Engineer: The binder covers a mostly helical face, with a neighbouring loop, of an alkyl hydroperoxide reductase subunit C/thiol-specific antioxidant domain-containing protein from Bacteroidota.

Target: MNTLIQHIPVIDLDREPVDLISAYRNKILLIIIYNNDCLGCTGRAIPLAYEFQQTFPSIQVIGIHADFKNREGNKDTIKAVFTSGEVPFPIYIDQHHKVFDQFNAEGTPQWLLISEQGELFRSIFGSQDNAQNRLHYALESLVHGDDTN

Starting minibinder: MSADEVIAKLQGAVGKLVLFYIFMKYMKGEYESMDEAAEAYVEILEEQERKGELDVSDEDLEELKEEFEEADTPWGEFVARVAELYLERRRQ

Structure prediction before any mutation:
């Protein structure tokens, strides 16, 4: 049985509180917990998340910038790394890495795949080939509703 | 140097994700081919190199190409193609 996620409390780029579970009810969520100073995040995971958004138009891709001591993000710094000045998908802020801790993240990037029913289907660390393949397989399974694995 | 460190250097000192930006334009169909998109970015790299603002060795580029070819994703193919084209131009 997958764990039902009650809340994912973050703030948006205008610093207003948002619960991602309530805000994205009945959507398949692909969440990437990342940090702008994480090279594997900007060099692999962000582009991969964008690819999944294009490949699976029915899912909701969400970035969460996990704030660590001396590596905090805000609207300006989060948007500034993107050449157009606009985010490629919705990005929220995890103040004091609370969501990072809530999901026992191993580090950044950490991926959370949440079903339409709000159940944690997969939690995957990393951006290398193994993580990419596991994510793709899991997304196919949830989006098409077929036999998994 | 790790592939992630090489990508960071290729994207420049200002923290902009220019390589990703061109990739997004390619995925949206704004380039006629992956080669066209990769060439657009290699021109940026050549400008940075002429200014002395890029310190990436041929060995770093070869390793980046090899690692990202194995990723078997559009992003991996794009990064590998950029590295390959840049190496080809340096050798001319």
């Amino acid at each position: 049985m997958n764990t039902l996620i009650q809340h994912i409390p973050v703030i948006d780029l205008d610093r207003e509180p948002v619960d991602l579970i309530s805000a994205y009810r009945n959507k398949i969520l692909l969440i990437i917990i990342y940090n702008n100073d994480c090279l594997g995040c900007t060099g692999r995971a962000i582009p991969l998340a964008y690819e999944f958004q294009q490949t699976f138009p029915s899912i909701q891709v969400i970035g969460i910038h996990a704030d660590f001591k001396n590596r905090e993000g805000n609207k300006d710094t989060i948007k500034a790394v993107f050449t157009s000045g606009e985010v490629p998908f919705p990005i929220y802020i995890d103040q004091h890495h609370k969501v990072f801790d809530q999901f026992n993240a191993e580090g950044t990037p950490q991926w959370l795949l949440i079903s339409e029913q709000g159940e944690l289907f997969r939690s995957i660390f990393g951006s290398q080939d193994n993580a990419q393949n596991r994510l793709h397989y899991a997304l196919e399974s949830l989006v098409h509703g077929d036999d998994t694995n | 140097m790790s592939a992630d460190e090489v990508i960071a250097k290729l994207q420049g000192a200002v923290g902009k994700l220019v390589l990703f930006y061109i990739f997004m334009k390619y995925m949206k169909g704004e380039y006629e081919s992956m080669d066209e998109a990769a060439e657009a970015y290699v021109e940026i790299l050549e400008e940075q190199e002429r200014k002395g603002e890029l310190d990436v060795s041929d060995e770093d580029l070869e390793e980046l190409k090899e690692e990202f070819e194995e990723a078997d994703t559009p992003w991996g193919e794009f990064v590998a193609r950029v590295a390959e084209l840049y190496l080809e131009r340096r050798r001319q």

Analyst: Every structure and outcome here is a model's prediction, with no laboratory measurement behind it. Each variant alters the template, meaning the best binder so far, and is compared with it.

Engineer: What does L17D do, in the binder's second helix?

Analyst: It is predicted to diminish binding sharply. Leu17 rests against the target's Thr42, Val81 and Phe82. Aspartate hydrogen bonds to Thr83 but loses Thr42 and a backbone bond to Val81. A charge beside these nonpolar residues is probably costly.

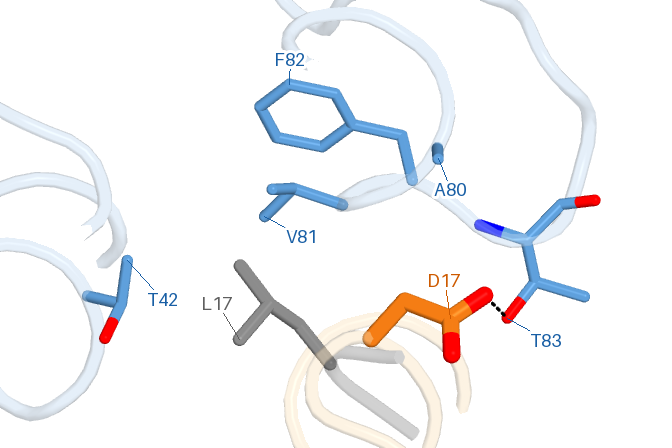
L17D beside target Val81, Phe82 and Thr83, with the old side chain gray, the new one orange and target residues blue. These views use one predicted model apiece and draw its polar contacts as dashes; the text counts only contacts that most of the models share.

Engineer: And L17T+F23H+W75F?

Analyst: That variant is far less likely to bind, by the model, and has no reliable placement. In the template, Phe23 touches target Glu51, while Trp75 lies against Pro47 and hydrogen bonds to Gly43's backbone. Phenylalanine lacks tryptophan's ring NH, but no single substitution can be blamed.

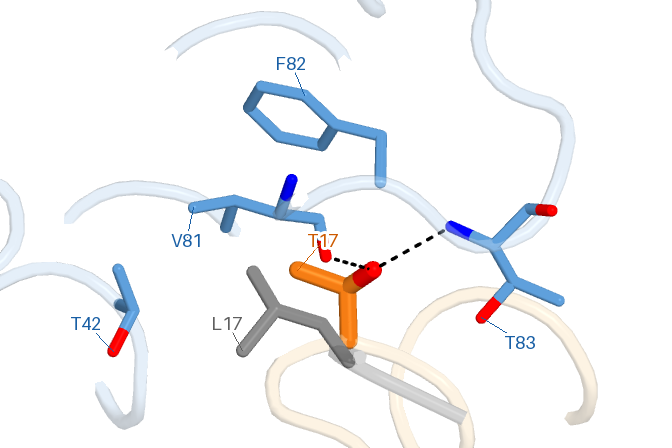
L17T with target Thr42, Val81, Phe82 and Thr83.

Engineer: How about G15A+F20L+Y21R?

Analyst: Together they are predicted to diminish binding greatly, leaving the pose uncertain. Gly15 has no lasting contact, but Phe20 nestles among the target's Ile46, Pro47, Tyr50, Phe82 and Pro88, and Tyr21 meets Thr83. Removing both rings may strip away nonpolar contact, though the effects are inseparable.

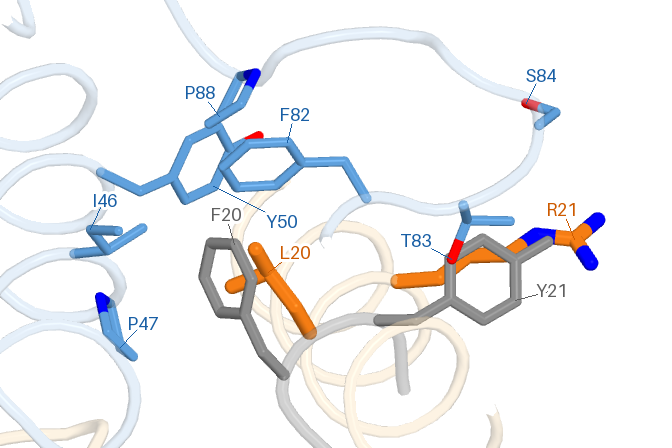
F20L and Y21R near target Ile46, Pro47, Tyr50, Phe82, Thr83 and Pro88.

Engineer: What about T73H, in the loop before the binder's fifth helix?

Analyst: It is predicted to boost binding and becomes the template. Threonine only grazes target Glu51 and Gln132, whereas histidine settles against Gln132, its larger polar ring probably bridging a gap. Binder Asp4 and Glu67 also gain close contact with target Arg44, although Asp4 leaves Leu39.

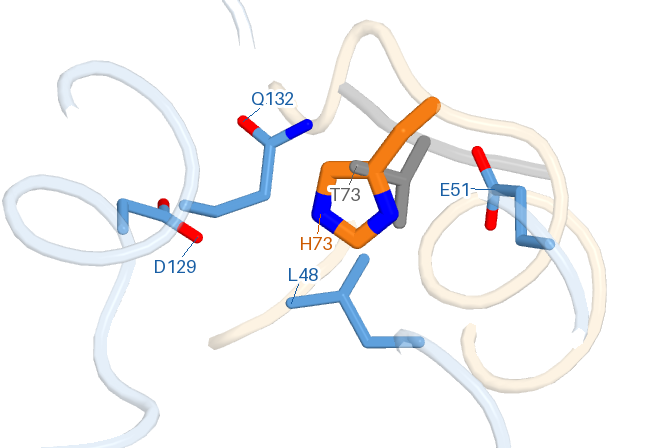
T73H among target Leu48, Glu51, Asp129 and Gln132.

Engineer: How does L17G+P74K+G76N fare?

Analyst: By the model, it is much more likely to bind, so all three join His73 in the template. Gly17 gives up leucine's contacts, but its backbone and Val18's now hydrogen bond to target Thr83. Lys74 keeps proline's contact with Glu51 and adds a backbone hydrogen bond. Asn76 bonds to Gln132, where glycine had no steady partner. These bonds may explain the gain, but no substitution earns individual credit.

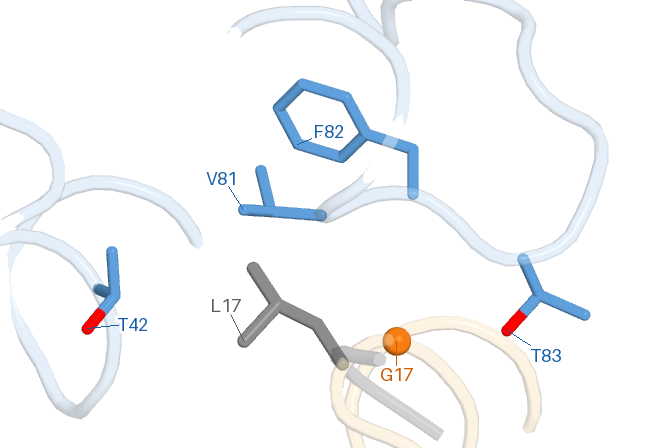
L17G beside target Thr42, Val81, Phe82 and Thr83.

Engineer: What follows from D4E+F20M+N76L?

Analyst: The combination is predicted to diminish binding substantially. Glu4, in the first helix, reaches target Gln128 but loses aspartate's salt bridge to Arg44. Met20 no longer touches Ile46 or Pro88. Leu76 meets Arg44, and its side chain cannot hydrogen bond to Gln132. Any of these losses could contribute.

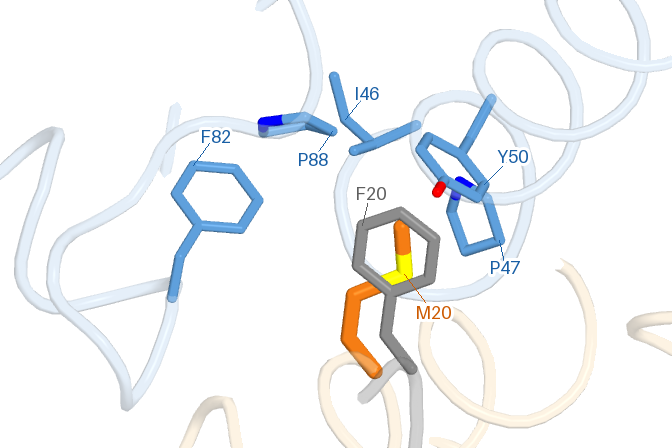
F20M among target Ile46, Pro47, Tyr50, Phe82 and Pro88.

Engineer: And A3I+M24R+E70I?

Analyst: This variant is much less likely to bind, by the model, which cannot place it dependably. In the template, Ala3 and Glu70 merely brush target Arg44 and Asp129, while Met24 leans on Tyr50. Those modest contacts do not explain so large a drop.

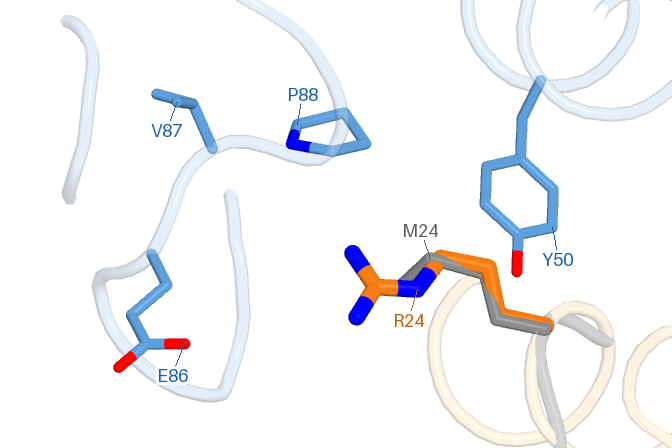
M24R superimposed on the template's pose, near target Tyr50, Glu86, Val87 and Pro88.

Engineer: What does K74H do?

Analyst: Predicted binding is essentially unchanged, so lysine stays. Histidine keeps both the close contact and the backbone bond with target Glu51, and adds another hydrogen bond. Lysine's positive charge therefore seems dispensable.

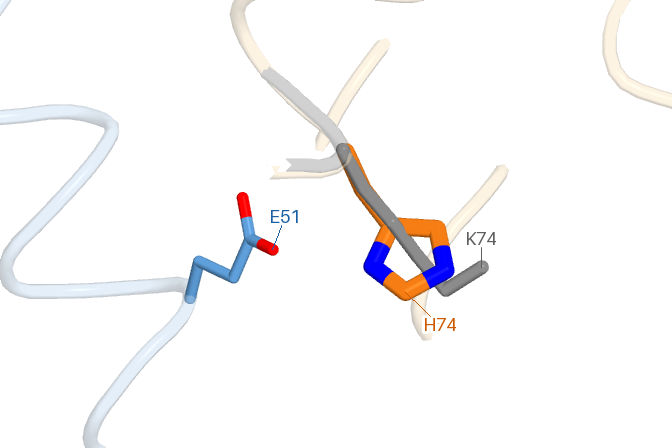
K74H beside target Glu51.

Engineer: How about G17I+K74P+W75Q?

Analyst: They are predicted to diminish binding severely, and no trustworthy pose emerges. Isoleucine adds bulk where Gly17 approaches target Thr83, proline lacks a backbone NH to offer Glu51, and glutamine removes the ring covering Gly43 and Pro47. Each is a plausible cause.

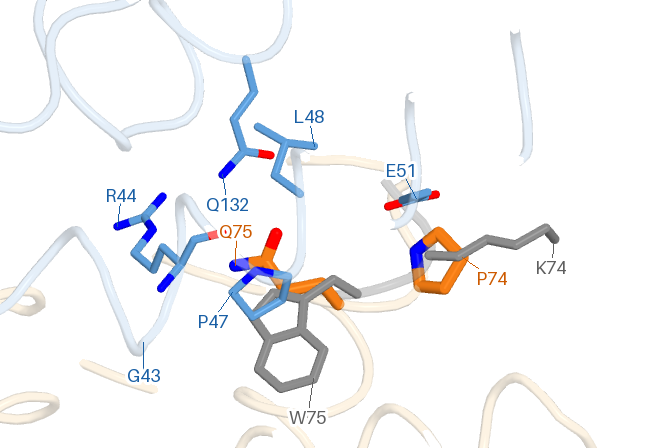
W75Q and K74P near target Gly43, Pro47 and Glu51.

Engineer: What happens with M24Q?

Analyst: It is about as likely to bind, by the model, and is not adopted. Glutamine lies against target Tyr50 as methionine does, suggesting that a similar length suffices even with a polar tip.

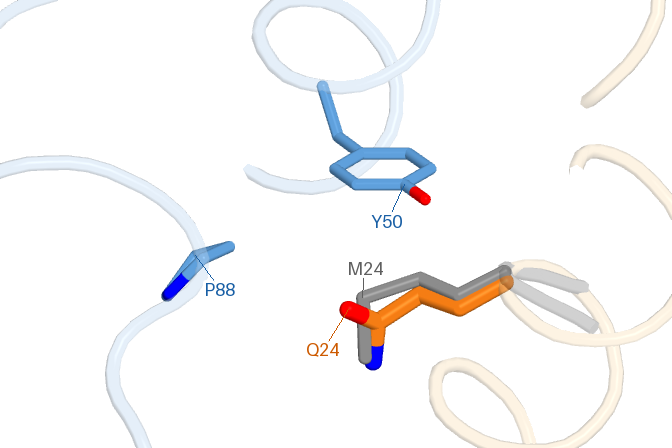
M24Q with target Tyr50 and Pro88.

Engineer: And D72S, in the binder loop beside His73?

Analyst: Predicted binding holds level. Asp72 sits near target Asp129, another negative charge. Serine removes that pairing and hydrogen bonds to Asn133 and, through its backbone, to Asp129. The tidier chemistry brings no evident gain, so aspartate remains.

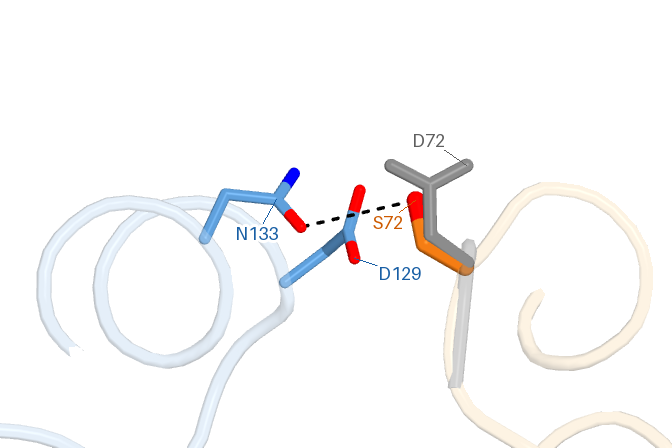
D72S beside target Asp129 and Asn133.

Engineer: What about D72Q?

Analyst: The model sees no appreciable change. Glutamine also removes the charge but only skims target Asn133, and binder Ala71 loses contact with Asp129. With both neutral replacements level, any repulsion is probably minor.

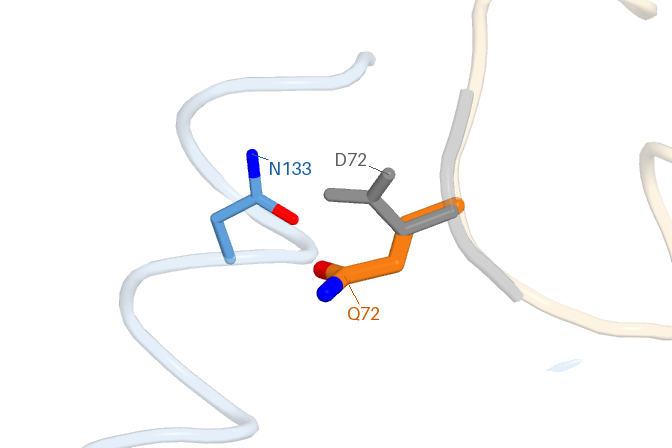
D72Q near target Asn133.

Engineer: What does E67W do, in the binder's fourth helix?

Analyst: It is predicted to diminish binding. Glu67 forms a salt bridge with target Arg44. Tryptophan lies against Arg44 and Gln128 instead, and that contact apparently cannot replace the charge pairing.

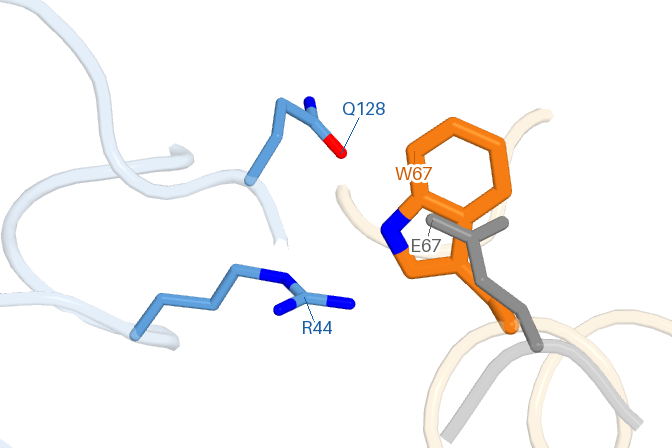
E67W with target Arg44 and Gln128.

Engineer: And E67Y?

Analyst: By the model, it is less likely to bind. Tyrosine touches target Arg44 but likewise forfeits the salt bridge, and binder Ala8 loses Leu39. Aromatic rings can stack against arginine, yet neither matches glutamate here.

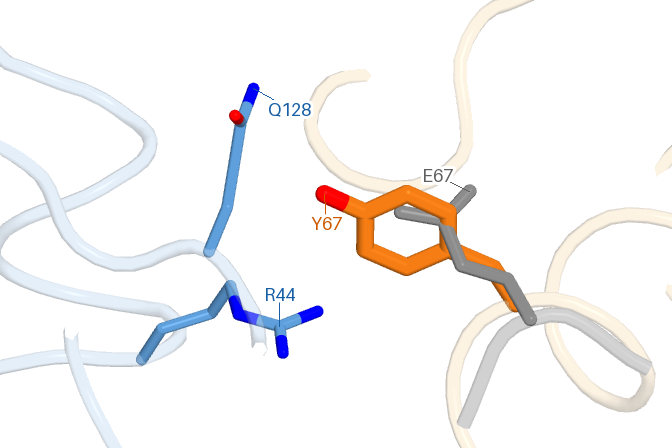
E67Y with target Arg44 and Gln128.

Engineer: How does K28A fare?

Analyst: Binding is predicted to stay much the same, and the template stands. Lys28, in the second helix, hardly reaches target Tyr50, and alanine makes no lasting contact. This position looks peripheral.

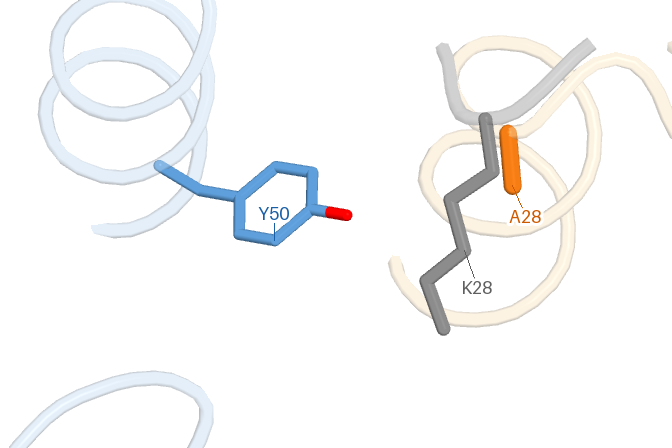
K28A near target Tyr50.

Engineer: What about F20V?

Analyst: This substitution is predicted to diminish binding. Valine retains only Pro47 from phenylalanine's cluster of target partners. Binder Gly17 gains a backbone bond to Val81 and Met24 reaches Pro88, but His73 loses its bond to Gln132. Made alone, the change suggests that this hydrophobic pocket needs a large side chain.

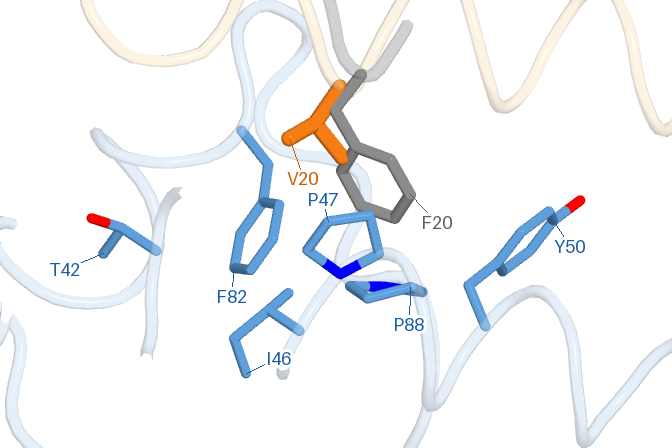
F20V among target Ile46, Pro47, Tyr50, Phe82 and Pro88.

Engineer: And E67D?

Analyst: It is neither more nor less likely to bind, by the model, so glutamate stays. Aspartate preserves the salt bridge to target Arg44. Binder Ala8 loses Leu39, as it does with tyrosine, which points to charge as the important difference.

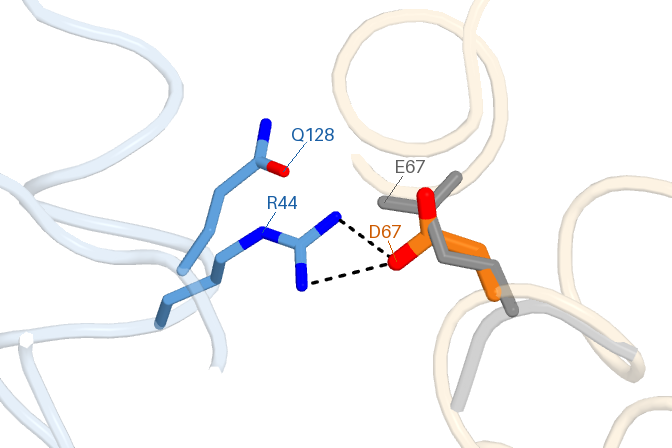
E67D with target Arg44 and Gln128.

Engineer: Which design comes out best?

Analyst: The one carrying L17G+T73H+P74K+G76N. It is far more likely to bind than the starting design, by the model, and its interface is confidently predicted.

Final binder: MSADEVIAKLQGAVGKGVLFYIFMKYMKGEYESMDEAAEAYVEILEEQERKGELDVSDEDLEELKEEFEEADHKWNEFVARVAELYLERRRQ

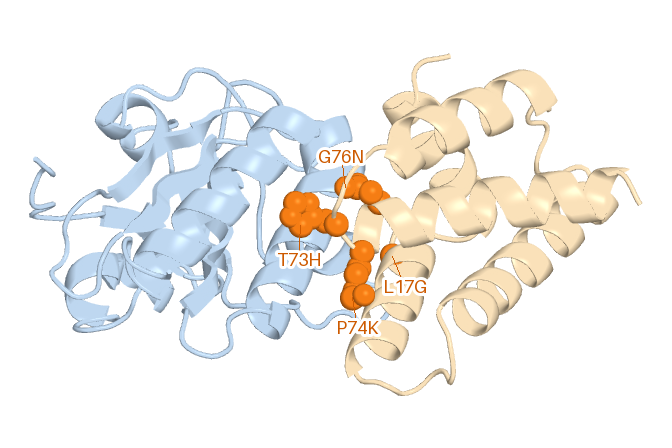
The final complex, with the target pale blue, the binder pale orange and side chains that differ from the start as orange spheres.

Engineer: What does this target want from a binder?

Analyst: The predictions favor a large hydrophobic side chain, here phenylalanine, at binder position 20, filling the target pocket around Pro47, Tyr50 and Phe82. They favor an acid at 67, opposite Arg44. Histidine suits 73, where in the final design it touches target Leu48 and Phe52 and hydrogen bonds to Gln132 and His136.

Gly17, Lys74 and Asn76 are supported as a group, bonding to the target's Thr83, Glu51 and Gln132. Binder Trp75 over Gly43 and Pro47, and Asp4 opposite Arg44, look worth keeping, though neither is changed alone. Positions 24, 28, 72 and 74 tolerate the single substitutions tried. The predictions argue against aspartate at 17, a small residue such as valine at 20, and an aromatic ring in place of the acid at 67.